# A helical minibinder against a DUF317 domain-containing protein

The surface this binder covers is mostly a set of beta strands, carrying threonines, a histidine, a valine and arginines, with tryptophans in the neighbouring loops. It belongs to a DUF317 domain-containing protein, and the 63-residue minibinder meets it with two helices.

Target sequence: MTEHDRAGRQARPPTDPRNSWATWTTQSIISGPGGVTTAEIGPISGDLTVHTTWVDGEARLTVQYTGALDWYTVSGSPVPAPDETTARAIHQAMVNGVKTGRGASAPAPPADA

Starting binder: SEEERRRRALEAIERMYREIKERAKEYGPDDEETRDMLEAVIIYARQEGIPDEELIRILKRMN

Structure prediction before any mutation:
Amino acid sequence: MTEHDRAGRQARPPTDPRNSWATWTTQSIISGPGGVTTAEIGPISGDLTVHTTWVDGEARLTVQYTGALDWYTVSGSPVPAPDETTARAIHQAMVNGVKTGRGASAPAPPADA
Amino acid sequence: SEEERRRRALEAIERMYREIKERAKEYGPDDEETRDMLEAVIIYARQEGIPDEELIRILKRMN
């Protein structure tokens, strides 16, 4: 059983980029030891699902035990993201952080090298 | 402020739902991406501290 990706985004980009939004969900990530640090209940680990909503220039990162009703805020969320590409990279970095574990927090926005 | 953050969150939900309704009209009510977008609004609202009952009222008002 592996993770599953879902994406939701506008069928057309809005005229004003500030009105753009997108979402990504990666289900059934098996966390590394120490899991992900959440604002509400501290670290959680095991079979986790990550959801990211990018809106108003911010990527908001949440995590749940897969199949549960409650979602928890990843510590360090929201993360600034000026465009959808940056937000998608942040989501993927969060997924990788979950796999690493060690109480992972929200990734920093990618620096412009 | 918390009041300003709540206002911004409600505005974002309304923008997202407006897009969802337009997509449902274009691609039909059972469109998979449309359903994923609605799930995203629900998760976002919960993260912003908006109770499900309040979200339902907001969305019904927009229909």

Every gain, loss and tie described here is a computed estimate rather than a measurement, and so is every structure. Each candidate is made from the running best and compared with it, beginning with the starting binder. Changes always refer to the binder.

## The patch around target Trp21 and Thr23

Candidate 1 combines p.Glu19Arg in helix 1 with p.Ala40Lys in helix 2, and is a much poorer predicted binder. Binder Glu19 originally rests against target Gln10 and Trp21, and Ala40 against target Thr23. The variant has no reliable placement. Two long cations may be unwelcome on this arginine-rich surface, but the pair cannot tell us which matters more.

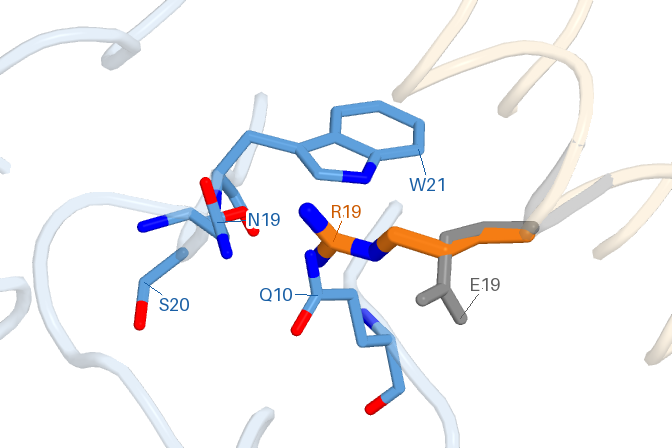
p.Glu19Arg laid onto the earlier pose near target Gln10 and Trp21, with the old side chain gray, the new one orange and target residues blue. Only one of the repeated predictions is pictured each time, with dashes for its possible hydrogen bonds; some don't hold up in repeat predictions, and the text doesn't count them.

Candidate 2, p.Met37Asn in helix 2, is predicted to be harmless. Methionine touches target Gly8 and Trp21, while the shorter, polar asparagine keeps only Trp21. The Gly8 contact seems dispensable, but a tie leaves the running best in place.

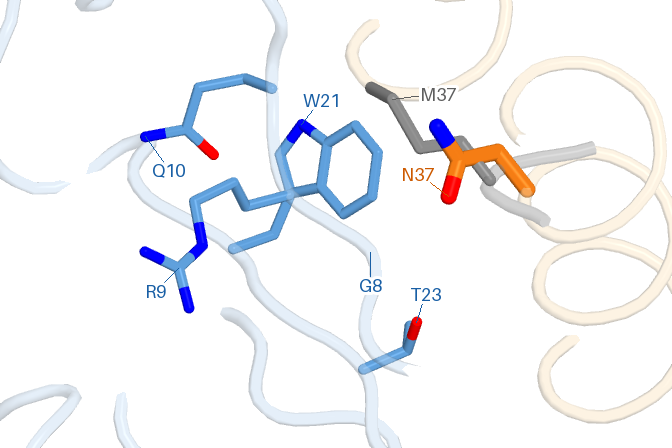
p.Met37Asn with target Gly8, Trp21 and Thr23.

With p.Met16Ala and p.Glu19Met, candidate 3 is a poorer predicted binder. Both original helix 1 residues lean on target Trp21, and the variant cannot be positioned with confidence. Alanine may leave the indole ring less covered, while methionine removes a polar group beside it. Either could be responsible.

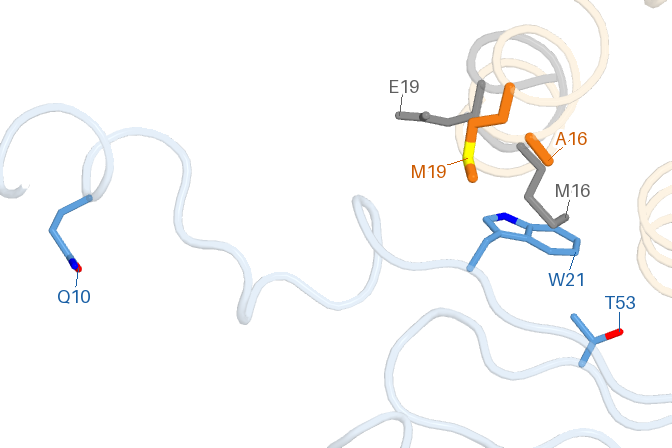
p.Met16Ala and p.Glu19Met with target Gln10, Trp21 and Thr53.

Candidate 4 carries p.Glu19Arg alone, which is predicted to be harmful. No dependable pose replaces the glutamate's contacts with target Gln10 and Trp21, and arginine's bulk or charge could be the trouble. The loss is smaller than in candidate 1, suggesting that the lysine adds a cost there.

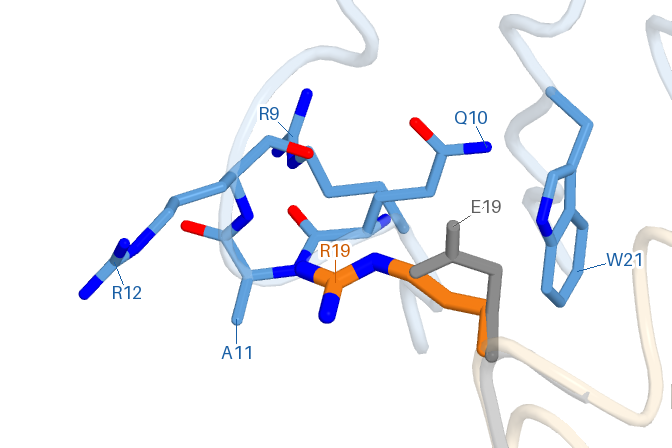
p.Glu19Arg laid onto the earlier pose, among target Arg9, Gln10, Arg12 and Trp21.

## Helix 2 across the strands

Candidate 5 introduces p.Ile43Arg and is a poorer predicted binder. Isoleucine nestles against target His51 and Trp71, a natural setting for a compact hydrocarbon side chain. With arginine the binding mode becomes uncertain, plausibly because a charged group is hard to accommodate against those rings.

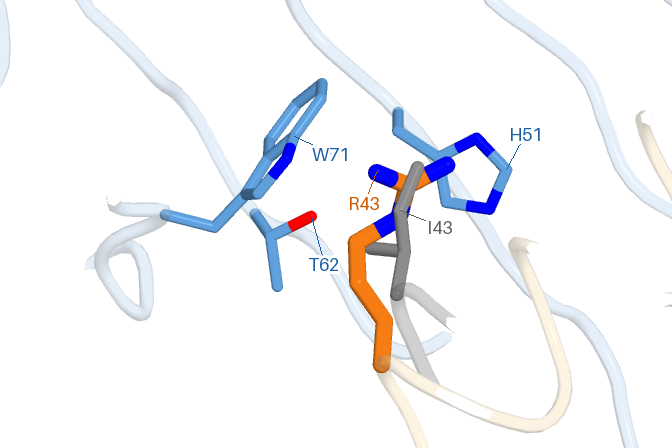
p.Ile43Arg with target His51, Thr62 and Trp71.

In candidate 6, p.Tyr44Phe and p.Glu48Pro are together predicted to be harmless. Binder Tyr44 lies across target Thr53, Val55 and Arg60, and phenylalanine keeps all but Val55. Proline gives up Glu48's salt bridge to target Arg60 and touches target Glu40 and Tyr72 instead.

The whole pose shifts: binder Met16 and Glu19 leave target Trp21, while binder Glu33 gains contacts with target Gln10 and the Ala11 backbone. The tie may therefore reflect compensation, and neither change is kept.

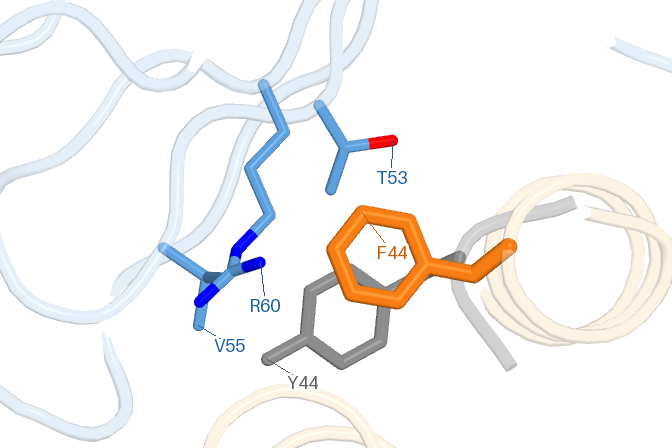
p.Tyr44Phe with target Thr53, Val55 and Arg60.

The pairing of p.Met37Glu and p.Glu48Ala in candidate 7 is also predicted to be harmless. Binder Glu37 loses the Gly8 contact but stays against target Trp21 and forms a salt bridge with target Arg12, which binder Arg23 and Glu33 now also touch. Ala48 makes no lasting contact, so the bridge to target Arg60 disappears. One ion pair may be offsetting the other, and the running best stands.

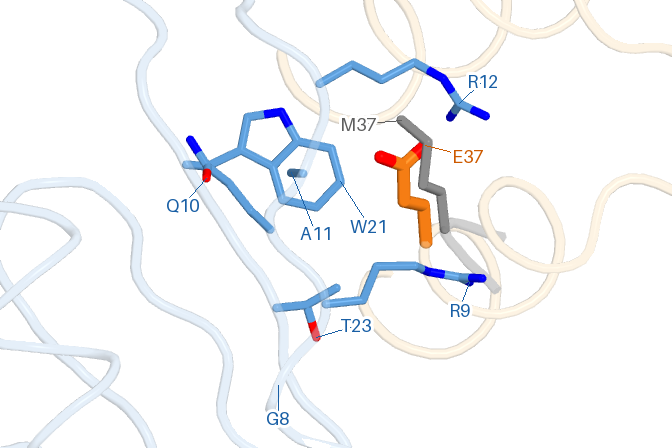
p.Met37Glu with target Gly8, Arg12 and Trp21.

Candidate 8, p.Ala40Gln, is a much poorer predicted binder. Alanine's methyl group sits directly against target Thr23, and the glutamine variant finds no trustworthy pose. Since glutamine is uncharged, crowding is the likely explanation: a longer side chain would hold the helix away from the strand.

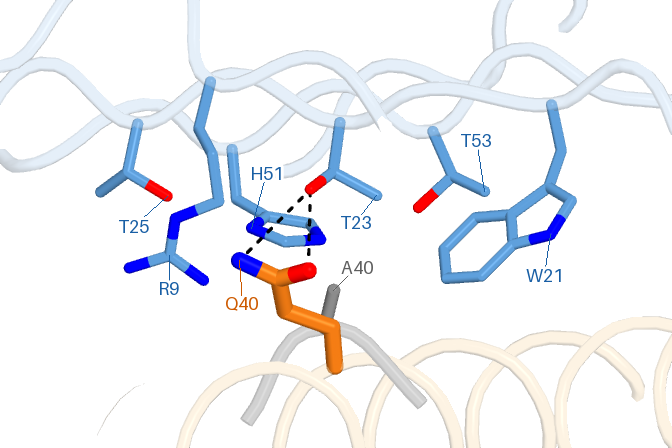
p.Ala40Gln with target Trp21, Thr23, Thr25 and His51.

## Contacts from target Trp21 to Arg60, and the edges

Candidate 9 brings together p.Met16Phe and p.Tyr44Asp, which are predicted to be very harmful. Originally, the flexible methionine meets target Trp21 and the tyrosine covers target Thr53, Val55 and Arg60. The variant's placement is unresolved. Aspartate could in principle pair with the arginine, but cannot replace a broad aromatic face, and phenylalanine may fit awkwardly at 16. Their separate costs are unknown.

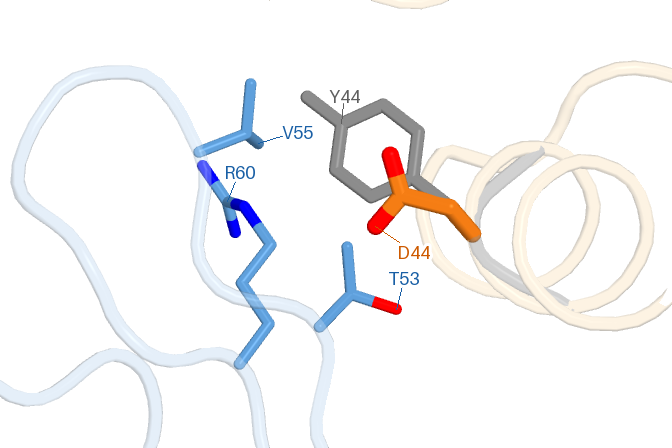
p.Tyr44Asp laid onto the earlier pose beside target Thr53, Val55 and Arg60.

Candidate 10, with just p.Met16Leu, is a poorer predicted binder. Leucine is similarly hydrophobic, yet no convincing pose emerges to preserve the contact with target Trp21. The site may need methionine's reach and unbranched flexibility, which would also fit the alanine and phenylalanine candidates.

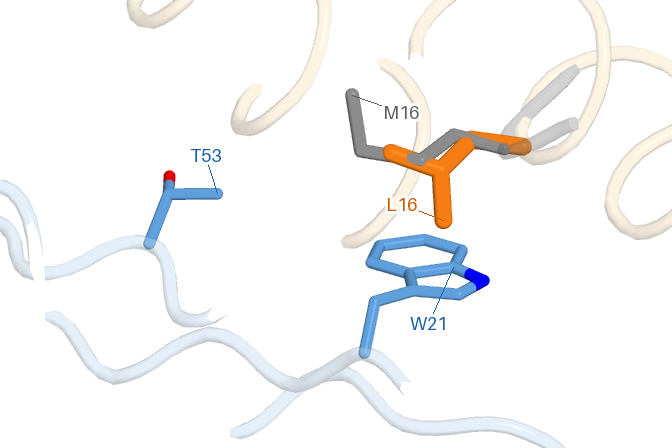
p.Met16Leu laid onto the earlier pose near target Trp21 and Thr53.

Combining p.Arg15Gln and p.Glu19Ile makes candidate 11 a much poorer predicted binder. Binder Arg15 normally touches target Asn19 and forms a salt bridge with target Asp56, which neutral glutamine cannot reproduce. Isoleucine puts a branched, nonpolar group where glutamate meets target Gln10 and Trp21. The resulting pose is too uncertain to read, and the blame cannot be divided.

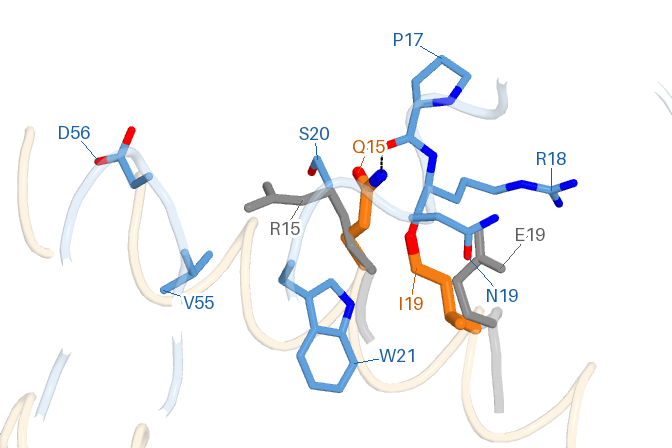
p.Arg15Gln and p.Glu19Ile with target Asn19, Trp21 and Asp56.

Candidate 12 makes the change p.Tyr27Leu in helix 1, predicted to be harmless. Neither side chain holds a persistent contact with the target, which probably explains the indifference. Tyrosine stays.

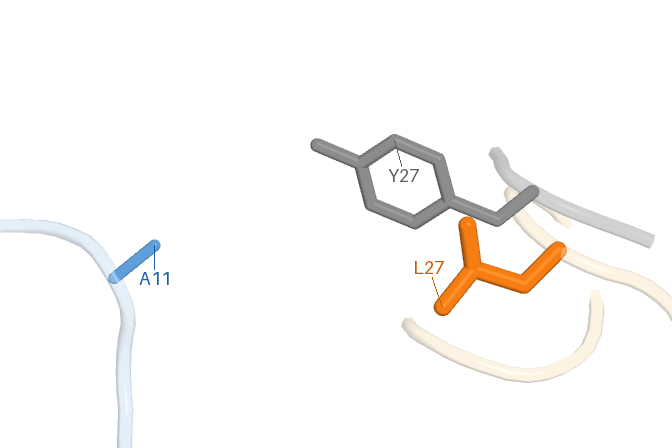
p.Tyr27Leu with target Ala11.

## The strands from target Arg6 to Thr62

On its own, p.Ala40Lys makes candidate 13 a much poorer predicted binder. As with glutamine, the close fit against target Thr23 gives way to an undetermined pose. A neutral and a charged side chain both do badly here, pointing to size as the shared problem.

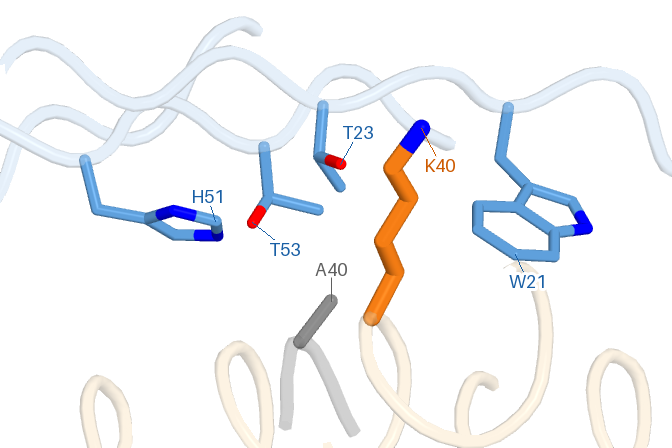
p.Ala40Lys with target Trp21, Thr23, His51 and Thr53.

Candidate 14 pairs p.Ile20Thr in helix 1 with p.Asp36Glu in helix 2, and is a much better predicted binder. Binder Asp36 contacts only target Arg6, including a salt bridge. Glutamate, one methylene longer, keeps that bridge, lies along target Ala7 and Gly8, and hydrogen bonds to target Thr25. Thr20 only grazes target Trp21, where isoleucine made firm contact.

Elsewhere, binder Arg23 gains a hydrogen bond to the target Arg9 backbone, and binder Glu19 stops resting on Trp21. Glutamate's extra reach is an attractive explanation, but neither change is tested alone. Both enter the new running best.

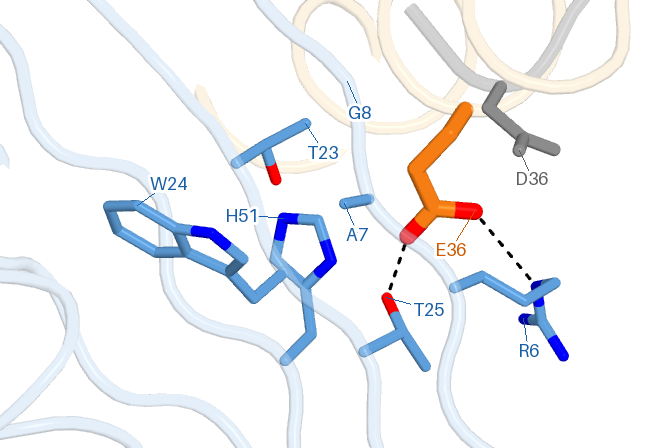
p.Asp36Glu with target Arg6, Ala7, Gly8 and Thr25.

Candidate 15 adds p.Gln47Tyr in helix 2, and the change is predicted to be helpful. In the running best, glutamine touches target Thr62 and hydrogen bonds to target Thr73. Tyrosine spreads over target Arg60, Thr62 and Thr73 and hydrogen bonds to target Ser77. A broad ring with a polar tip seems to suit this patch, even though binder Glu26 loses a salt bridge to target Arg12. Tyr47 is carried forward.

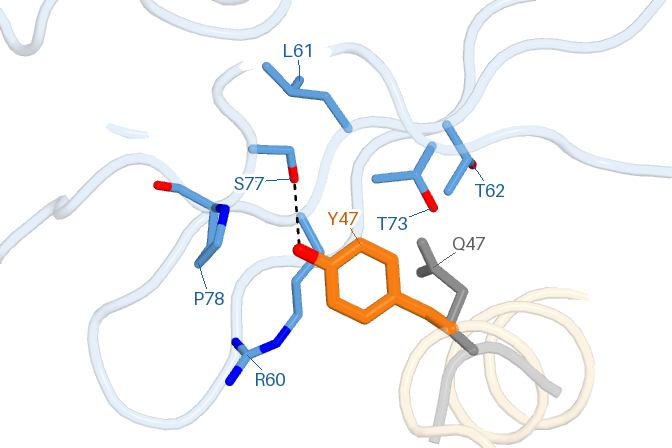
p.Gln47Tyr with target Arg60, Thr62, Thr73 and Ser77.

## The rim around the target's tryptophans

Candidate 16, p.Glu39Gln in helix 2, is predicted to be harmless. The glutamate's salt bridge to target Arg6 gives way to faint contacts with target Arg6, Thr25 and Trp71, and binder Arg46 loses its hydrogen bond to the target Leu69 backbone. Binder Glu36 may already satisfy Arg6 well enough. The change is not kept.

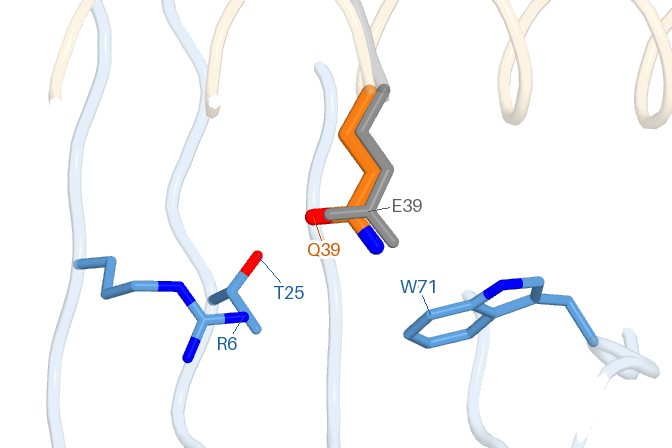
p.Glu39Gln with target Arg6, Thr25 and Trp71.

For candidate 17, p.Arg46Lys in helix 2 is likewise predicted to be harmless. Arginine hydrogen bonds to the target Leu69 backbone, whereas lysine merely brushes target Trp71. Two candidates now lose this bond without a clear penalty, so it appears to contribute little. The running best retains arginine.

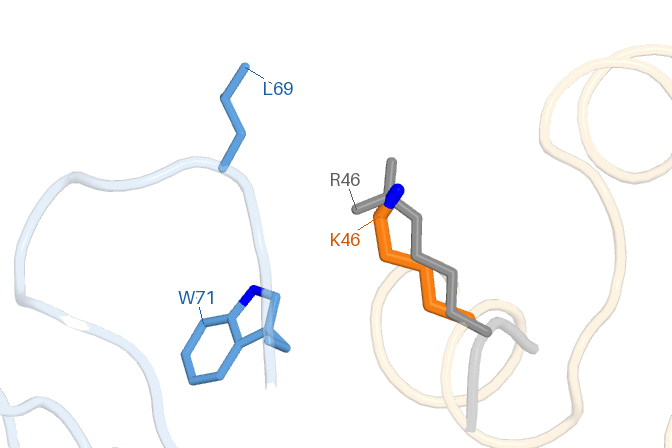
p.Arg46Lys with target Leu69 and Trp71.

Candidate 18 carries p.Glu19Ser and is a better predicted binder. In the running best, binder Glu19 hydrogen bonds to target Trp21, and serine keeps such a bond with a much smaller side chain. Binder Glu26 regains its bridge to target Arg12, Glu33 hydrogen bonds to the target Arg9 backbone, and Met37 reaches target Gln10.

Serine may give that loop room to settle. A preference for small and polar would also fit the arginine, methionine and isoleucine candidates, although those use the starting background and the latter two include a second change. Ser19 is kept.

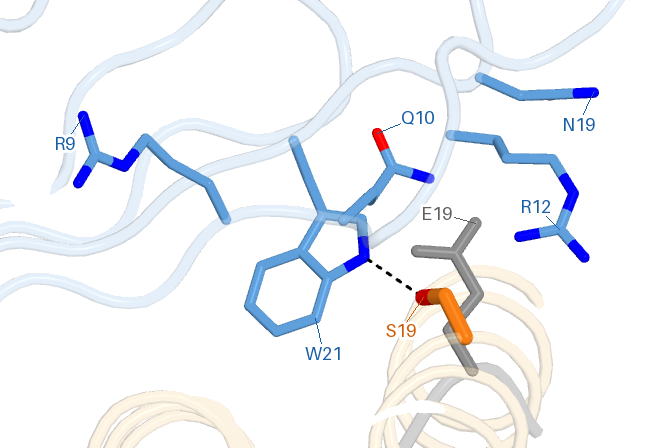
p.Glu19Ser with target Arg9, Gln10, Arg12 and Trp21.

## The whole interface

The overall best is candidate 18, carrying p.Glu19Ser, p.Ile20Thr, p.Asp36Glu and p.Gln47Tyr. It is a much better predicted binder than the starting design, with a confidently modelled interface.

Final binder: SEEERRRRALEAIERMYRSTKERAKEYGPDDEETREMLEAVIIYARYEGIPDEELIRILKRMN

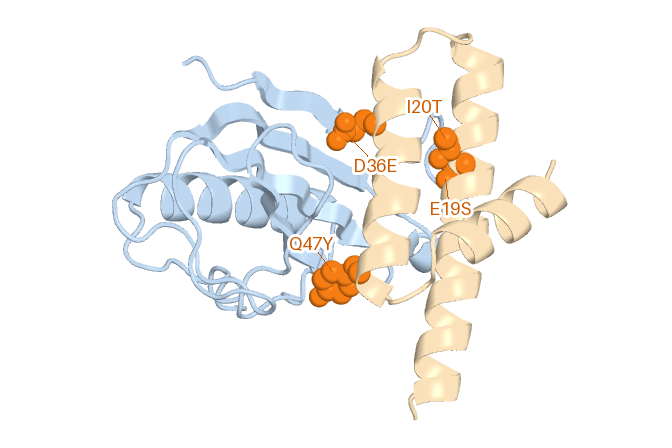
The final complex, with the target pale blue, the binder pale orange and side chains that differ from the start as orange spheres.

On helix 2, the predictions favor a tiny Ala40 against target Thr23, hydrophobic Ile43 against target His51 and Trp71, and an aromatic ring at 44 over target Thr53 and Arg60. They favor tyrosine at 47, reaching target Ser77. Glu36, linking target Arg6 and Thr25, is favored in combination with Thr20 on helix 1.

Around target Trp21, they favor flexible Met16 and small, polar Ser19. Binder Arg15 is worth keeping for its bridge to target Asp56, though its contribution is never isolated. Binder positions 27, 37, 39, 46 and 48 look more forgiving, with 48 changed only in pairs.

The predictions argue against long side chains at 40, arginine at 19 or 43, and even the conservative leucine at 16. They favor a close, well-shaped fit against the target's strands and tryptophans over preserving every peripheral salt bridge.